Minibinder variants against a Reichenbachiella DUF1684 domain-containing protein

A binder for this site has to cover exposed aromatic rings while accommodating the acidic and amide side chains that lie among them. The target is a DUF1684 domain-containing protein from Reichenbachiella, possibly a single domain of it, and the site spans helices, strands and loops.

Target sequence: MACEPKQSSVSYEDYIANHRKETHEFMNVSDDSPFVGVDSTISLNYYPVDQKFRVIATIKRIQNGGQLTLGTSDGVSRVYDKHALLEFEINEKPLQLLVLKGEKSEGLFLAFSDLTNDNTTYGGGRYINLNFSDQAEKITLDFNLAYNPYCEYNATYSCPLPPLENYLKVAIAAGEKLYK

The starting binder has 64 residues, arranged as two helices and a C-terminal loop.

Starting sequence: DEEEEKEAEARYERLKEYMAKVKERNGDLYSEFFSQNGLSQEEVDDFLELRAQQFFGMHSRKKD

Structure prediction before any mutation:
């Protein structure tokens, strides 16, 4: 009876691996997947995990936010609320991203573009979902969790494109890569 | 627009069902990682909601 319970620890790499495994399961099994009807098991492509792209951002509230109209992959416009700005650094370069608020089922999210687009990542940009209170001053912004709009996989979807202010002039070599 | 609202509500209900399923399978792993990083169980539940928002294509919608 001498075995102590193993003290469990979860590395950041284990966390990301499980995150990606869960995505793999959803994409291949769920009736809500953009791959429904595909005959074979699919696999998504990712950059290797890189903690340089997991940063702490300062949240700046937008006092009189208003709305923003975005184009979509099929040319239809969509309206989103401007919620907050995130200020952060990558390789000592100051950057910012505008957080949008969609309907309840969409929540808070970023749609962003960077210098990898149309080379190693989807040209329509990538998304990160967020959650933080109105009182929060900082949040972890983890680009290793950036994911493709379903439009990269399946043209029957209509997907908002990043607003111009979210076109980053750096390469974000993290997160999901081109599928095709 | 009443039709769009009904569709959004239906997506939200599927999101809730999915969150419950993911929490059942992976909640302990996420809770452990988040507690090691000083995050509460409420923050784990918020993270699971973010996963569901991603998967149901809430920013990506099927065309009519």
């Amino acid at each position: 009876m001498a075995c102590e319970p193993k003290q469990s620890s979860v590395s950041y790499e284990d966390y990301i691996a499980n995150h990606r495994k869960e995505t793999h399961e959803f994409m291949n099994v769920s009736d809500d997947s953009p791959f429904v009807g595909v005959d074979s098991t699919i696999s998504l492509n990712y950059y290797p995990v890189d903690q340089k792209f997991r940063v702490i951002a300062t949240i700046k509230r937008i006092q009189n936010g208003g709305q923003l109209t975005l184009g979509t992959s099929d040319g239809v416009s969509r309206v989103y609320d401007k919620h907050a700005l995130l200020e952060f650094e990558i390789n000592e370069k100051p950057l910012q991203l505008l957080v949008l608020k969609g309907e309840k089922s969409e929540g808070l999210f970023l749609a962003f573009s960077d210098l990898t687009n149309d080379n190693t990542t989807y040209g329509g940009g990538r998304y990160i979902n967020l959650n933080f209170s109105d009182q929060a001053e900082k949040i972890t912004l983890d680009f290793n969790l950036a994911y493709n709009p379903y439009c990269e996989y399946n043209a029957t979807y209509s997907c908002p494109l990043p607003p111009l202010e979210n076109y980053l002039k750096v390469a974000i070599a993290a997160g999901e890569k081109l599928y095709k | 627009d009443e039709e769009e609202e009904k569709e959004a509500e239906a997506r939200y209900e599927r999101l809730k069902e999915y969150m419950a399923k993911v929490k059942e399978r992976n909640g302990d792993l996420y809770s452990e990682f988040f507690s090691q990083n000083g995050l509460s169980q409420e923050e784990v539940d918020d993270f699971l909601e973010l996963r569901a928002q991603q998967f149901f294509g809430m920013h990506s919608r099927k065309k009519d």

All structures, and all gains, losses and neutral effects, are computational estimates rather than measurements. Each design is made from and compared with the reference, the best design so far. Target residues are labelled as such, and all others belong to the binder.

1. E32T+F55P changes both helices. E32 touches target V10, while F55 lies against target E22, T23 and F26 and hydrogen-bonds through its backbone to target Y150. Relative to the reference, the pair makes the predicted interaction much weaker. The binder can no longer be placed reliably. Proline probably disrupts helix 2, although neither mutation is tested alone.

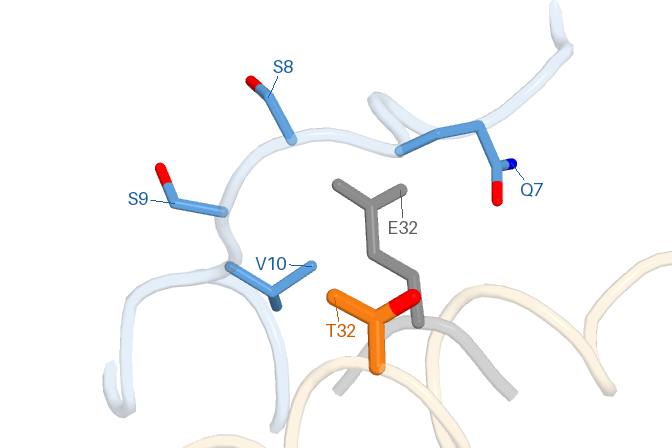
E32T near target Q7, S8, S9 and V10, with the old side chain gray, the new one orange and target residues blue. Throughout, dashed lines are the polar contacts of just the one model drawn; only those that persist from model to model count as bonds in the text.

2. F56Y adds a hydroxyl to a helix 2 ring that rests on target D32. In the modelled complex, the change is about affinity-neutral, and it is not kept. Y56 touches target F26 and D32, but its hydroxyl finds no hydrogen-bond partner on the target, which may be why it adds little.

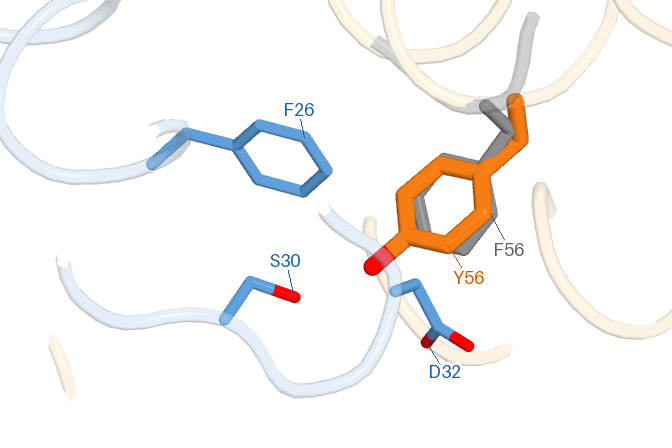
F56Y with target F26, S30 and D32.

3. L15V+N26S shortens two helix 1 side chains. L15 has no lasting target contact, and N26 only grazes target N18 and E22. The pair is predicted to help binding greatly, and this design becomes the reference. S26 hydrogen-bonds to target N18 and E22, while V15 makes no consistent contact in this model. Serine plausibly fits the polar patch better, but the credit cannot be divided between the mutations.

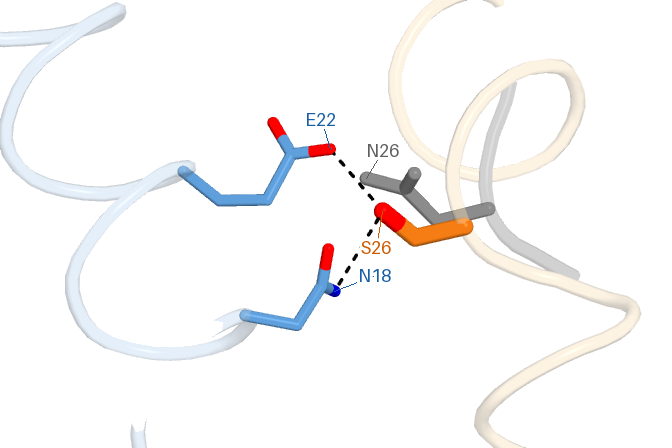
N26S with target N18 and E22.

4. F56A removes the helix 2 ring, which in the reference lies against target F26 and D32. The mutation makes the computed interaction stronger and is carried forward. A56 only brushes target Y150, while in helix 1 R11 now reaches target D32 and E5 reaches target K104. Removing bulk beside a carboxylate may let the binder settle more favorably.

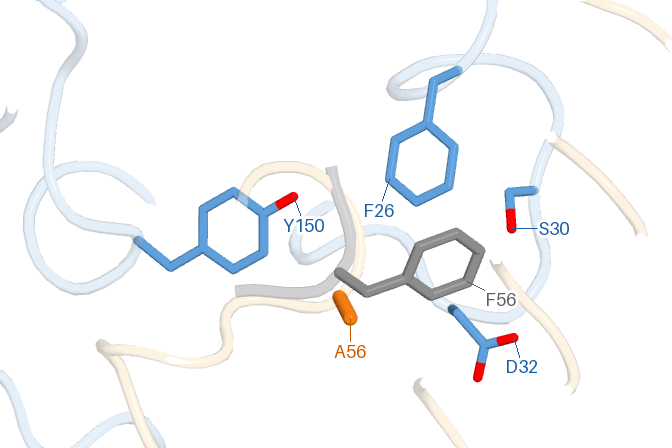
F56A with target F26, S30, D32 and Y150.

5. S26R puts a long cation in place of the helix 1 serine that hydrogen-bonds to target N18 and E22. The variant is predicted to reduce affinity and is dropped. R26 loses those bonds, though it still touches target E22 and forms a salt bridge with target E25. An exposed ion pair seems a poor exchange for short, well-placed hydrogen bonds.

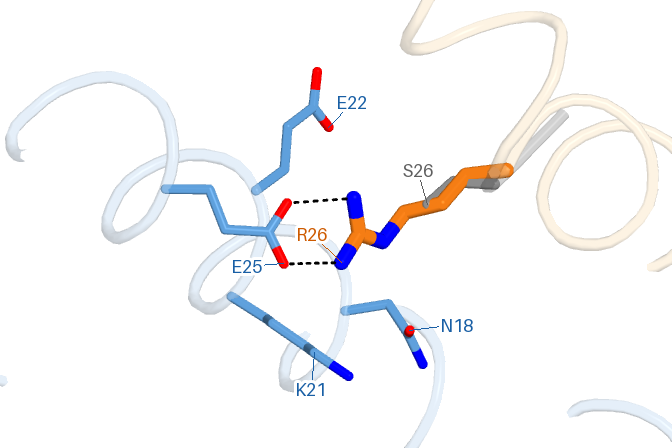
S26R with target N18, K21, E22 and E25.

6. L50T alters a helix 2 residue that sits against target N129, L130 and N131. For this binder, the mutation is computed to be roughly binding-neutral, so L50 stays. T50 still contacts target N129 and L130, suggesting that this spot tolerates a smaller, more polar side chain.

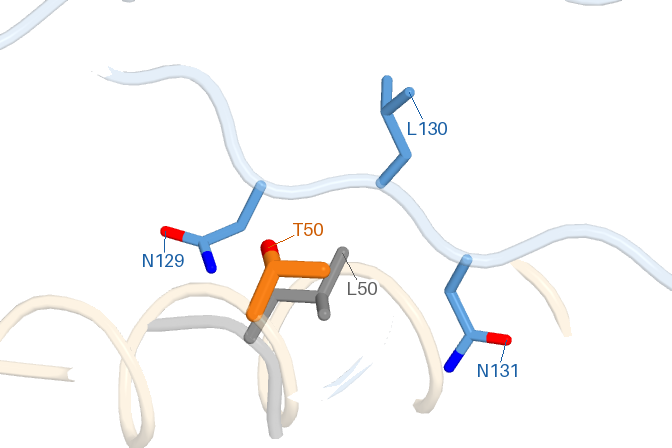
L50T with target N129, L130 and N131.

7. F33L+F55P replaces a ring in each helix. F33 covers target V10, S11, Y12 and Y15, and F55 contacts target T23, F26 and Y150. The pair makes the modelled interaction far weaker and is discarded. No dependable complex emerges from which to read contacts. As in design 1, a helix-breaking proline is the likely cause, and the effect of F33L remains unknown.

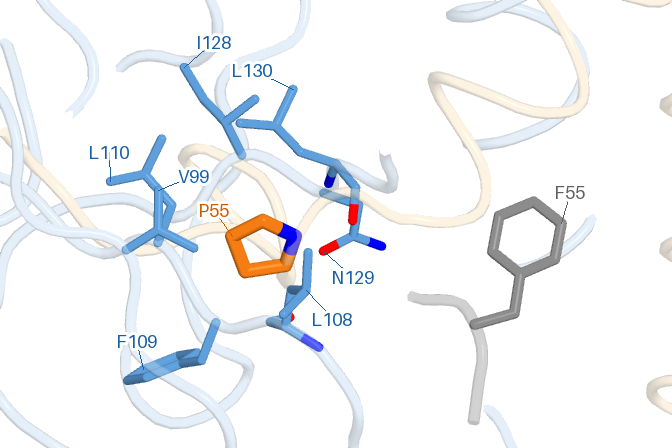
F55P, with the variant laid onto the earlier design's pose and target V99, L108, F109, L110, I128, N129 and L130 drawn.

8. Y30K replaces a helix 1 tyrosine that leans on target Y15 and hydrogen-bonds to target N18. The change sharply reduces predicted affinity, and Y30 is retained. K30 still touches target Y15 and gains a salt bridge to target E22, but loses the bond to target N18. A flexible cation apparently cannot stand in for a broad ring with a polar tip.

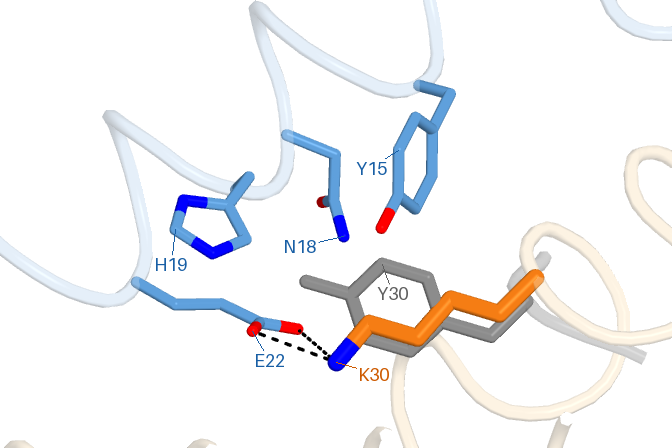
Y30K with target Y15, N18, H19 and E22.

9. F55H puts imidazole in helix 2 where the phenyl ring meets target T23 and F26. It is predicted to hinder binding severely and is not kept. H55 has the same partners, including the backbone hydrogen bond to target Y150, so its contacts do not explain the loss. A smaller, more polar ring may be less favorable to bury here.

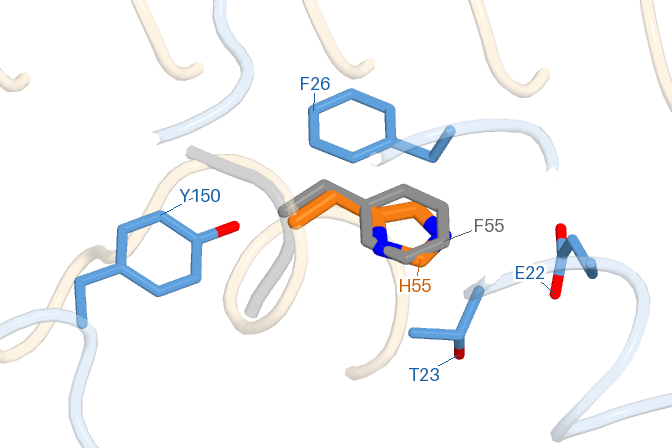
F55H with target E22, T23, F26 and Y150.

10. V15F enlarges a helix 1 residue that, in the current reference, touches target F26 and D32. The mutation makes the predicted interaction weaker, so V15 stays. F15 holds no stable target contact, and E5 and R11 lose their packing against target K104 and D32, respectively. The larger side chain probably shifts this end of the helix.

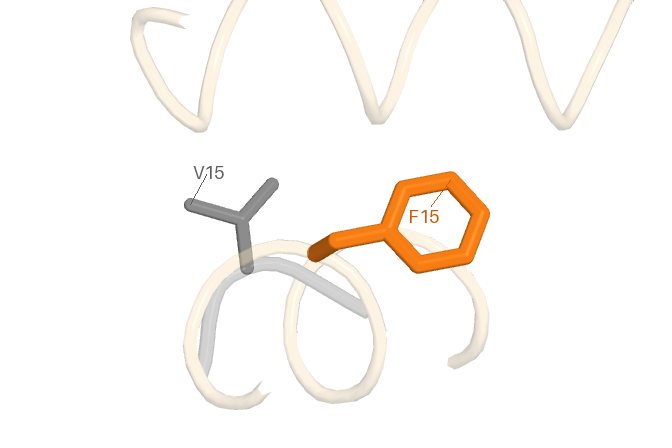
V15F, with the old binder laid onto the new pose and no target residue close enough to draw.

11. R11H changes a helix 1 arginine that lies alongside target D32. The variant is computed to be essentially affinity-neutral and is not adopted. H11 keeps the contact and adds a hydrogen bond to target D32, while V15 loses touch with that residue. Either polar side chain seems adequate here.

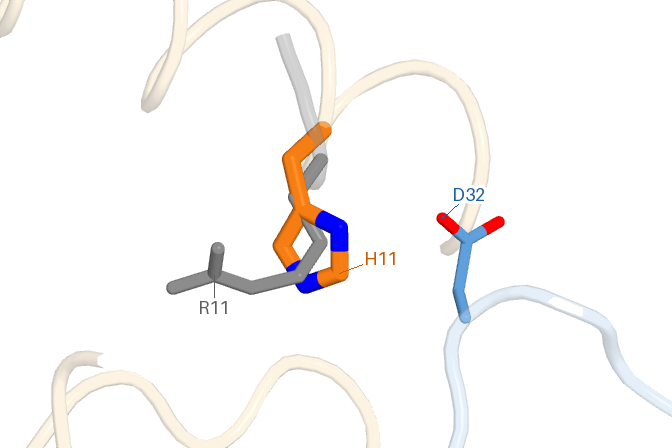
R11H with target D32.

12. A56F+H59R restores a helix 2 ring and alters the loop. A56 skims target Y150, while H59 packs against target E106, F109 and Y127 and hydrogen-bonds to target E106 and, through its backbone, target R78. Together the mutations are about binding-neutral in the prediction, and neither is kept. F56 also just skims target Y150. R59 retains its partners, adding a salt bridge to target E106 and bonds to the backbone of target E106 and L108. These might offset a cost from F56, but H59R is not tested alone.

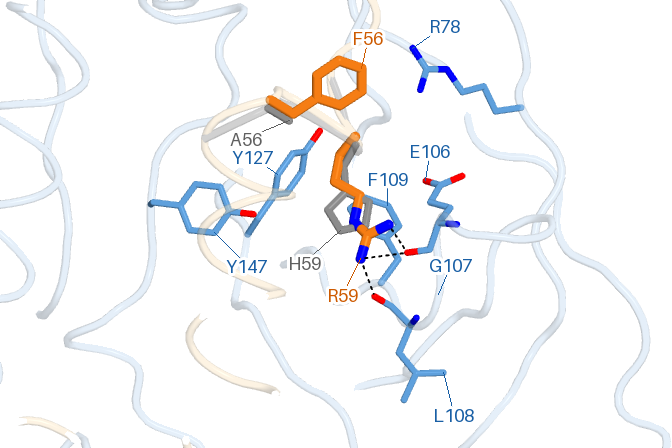
A56F+H59R with target R78, E106, G107, L108, F109, Y127 and Y147.

13. F55A cuts the helix 2 ring that covers target T23 and F26 back to a methyl group. Relative to the reference, it makes the computed interaction much weaker and is dropped. A55 still touches target F26 and keeps the backbone bond to target Y150, but no longer reaches target T23. Because alanine suits helices, the loss points to missing nonpolar packing.

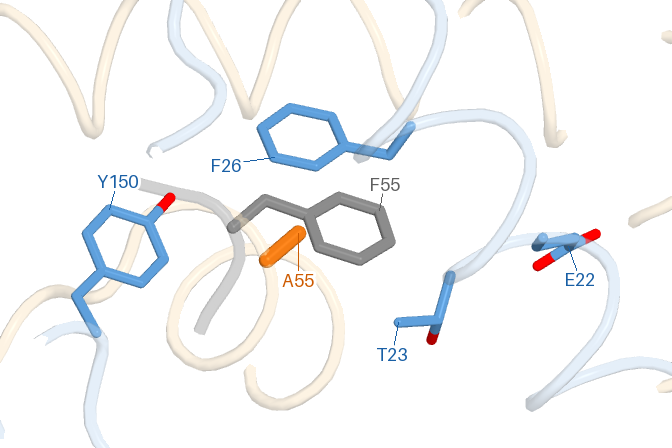
F55A with target E22, T23, F26 and Y150.

14. Y18R+L29F alters helix 1, where Y18 rests on target F26 and hydrogen-bonds to its backbone, and L29 touches target V10 and N18. The variant is modelled as strongly affinity-reducing and is set aside. R18 stays against target F26 without the hydrogen bond, while F29 spreads over target V10, D14, Y15 and N18. Either the lost tyrosine or crowding by the new ring could be responsible.

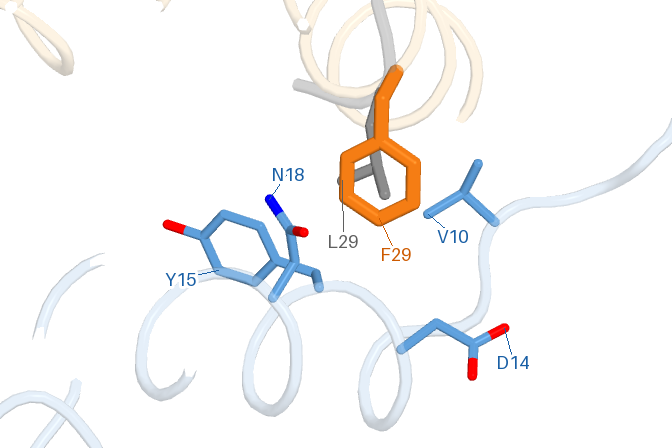
L29F with target V10, D14, Y15 and N18.

15. S60N lengthens a loop residue that touches target Y150. The mutation is predicted to leave binding about the same, and S60 stays. N60 hydrogen-bonds to target Y127 and the backbone of target Y150, and also reaches target P149, Y157 and C159. The cost of stripping water from the amide may cancel the benefit of these contacts.

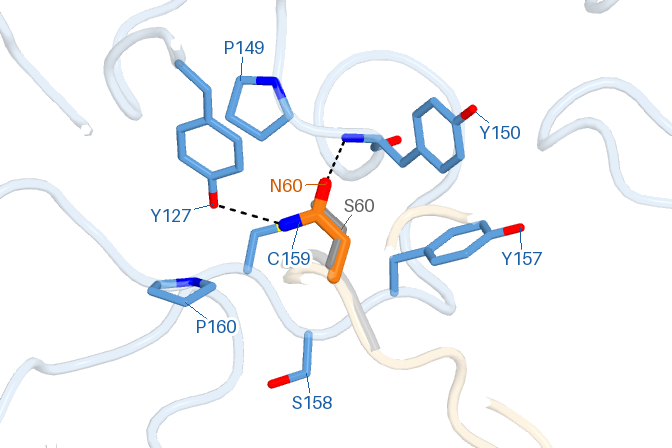
S60N with target Y127, P149, Y150, Y157, S158, C159 and P160.

16. F55N+G57Y removes a ring from helix 2 and adds one to the loop. F55 contacts target T23, F26 and Y150, while G57 scarcely meets target Y150. The pair makes the predicted interaction far weaker and is not kept. N55 retains only target F26, while Y57 packs against target D32, Y150 and Y157. The loss fits the other substitutions of F55, though replacing a flexible glycine may also contribute.

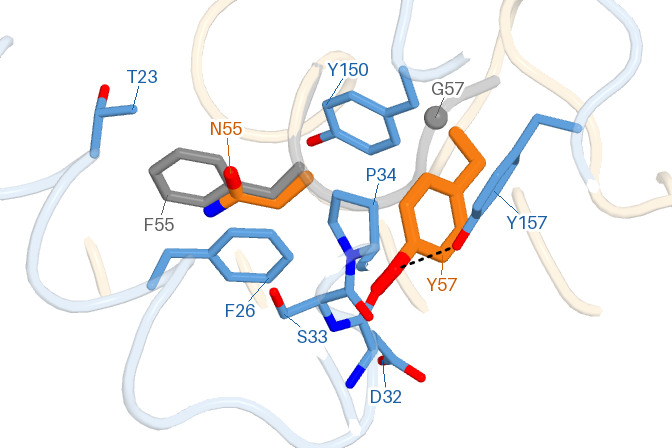
F55N+G57Y with target T23, F26, D32, S33, P34, Y150 and Y157.

17. R51M removes the charge from a helix 2 residue that hydrogen-bonds to target H19 and T23. In the modelled complex the change enhances affinity, and it is carried forward. M51 gives up those bonds and packs against target H19 and E22, while E9 and Y12 gain contacts with the loop around target S105. A flexible nonpolar chain may be cheaper to bury here than a charged one.

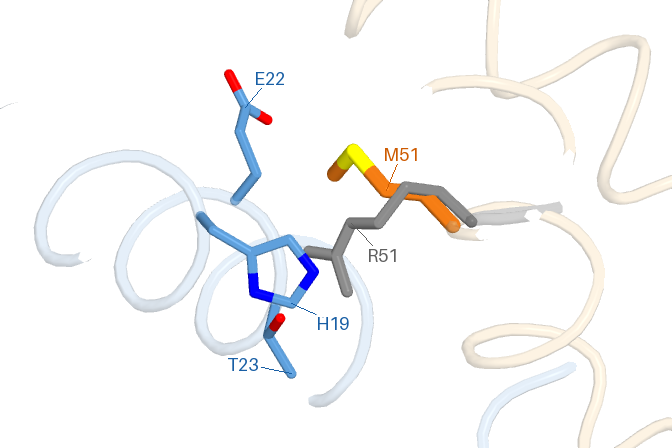
R51M with target H19, E22 and T23.

The best design overall is L15V+N26S+R51M+F56A. It is predicted to bind far better than the start, and its interface is modelled with confidence.

Final sequence: DEEEEKEAEARYERVKEYMAKVKERSGDLYSEFFSQNGLSQEEVDDFLELMAQQFAGMHSRKKD

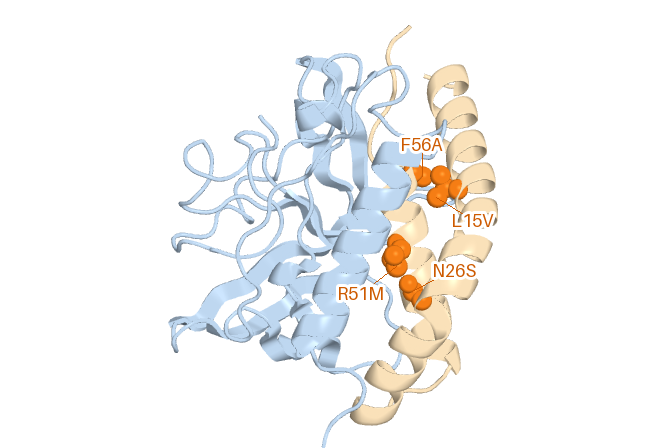
The final complex, with the target pale blue, the binder pale orange and side chains that differ from the start as orange spheres.

The predictions favor a binder that meets the target's helical face with aromatic side chains. The clearest cases are F55 against target T23 and F26, where neither histidine nor alanine substitutes, and Y30 against target Y15 and N18. Y18 and F33 also cover target rings, but they are mutated only alongside other positions, so their individual importance is uncertain.

Around these anchors, the models prefer modest side chains: serine at 26 to hydrogen-bond with target N18 and E22, valine over phenylalanine at 15, alanine at 56, and uncharged methionine at 51 beside target H19. The loop from H59 to K63 extends the interface across target R78, E106, Y127 and T156 to S158. Positions 11, 50 and 60 tolerate the alternatives tried without a predicted gain.

The predictions argue against proline in helix 2, bulk at 15 or 26, and trading ring packing or close hydrogen bonds for a salt bridge. Added contacts alone are a poor guide to computed affinity at this site.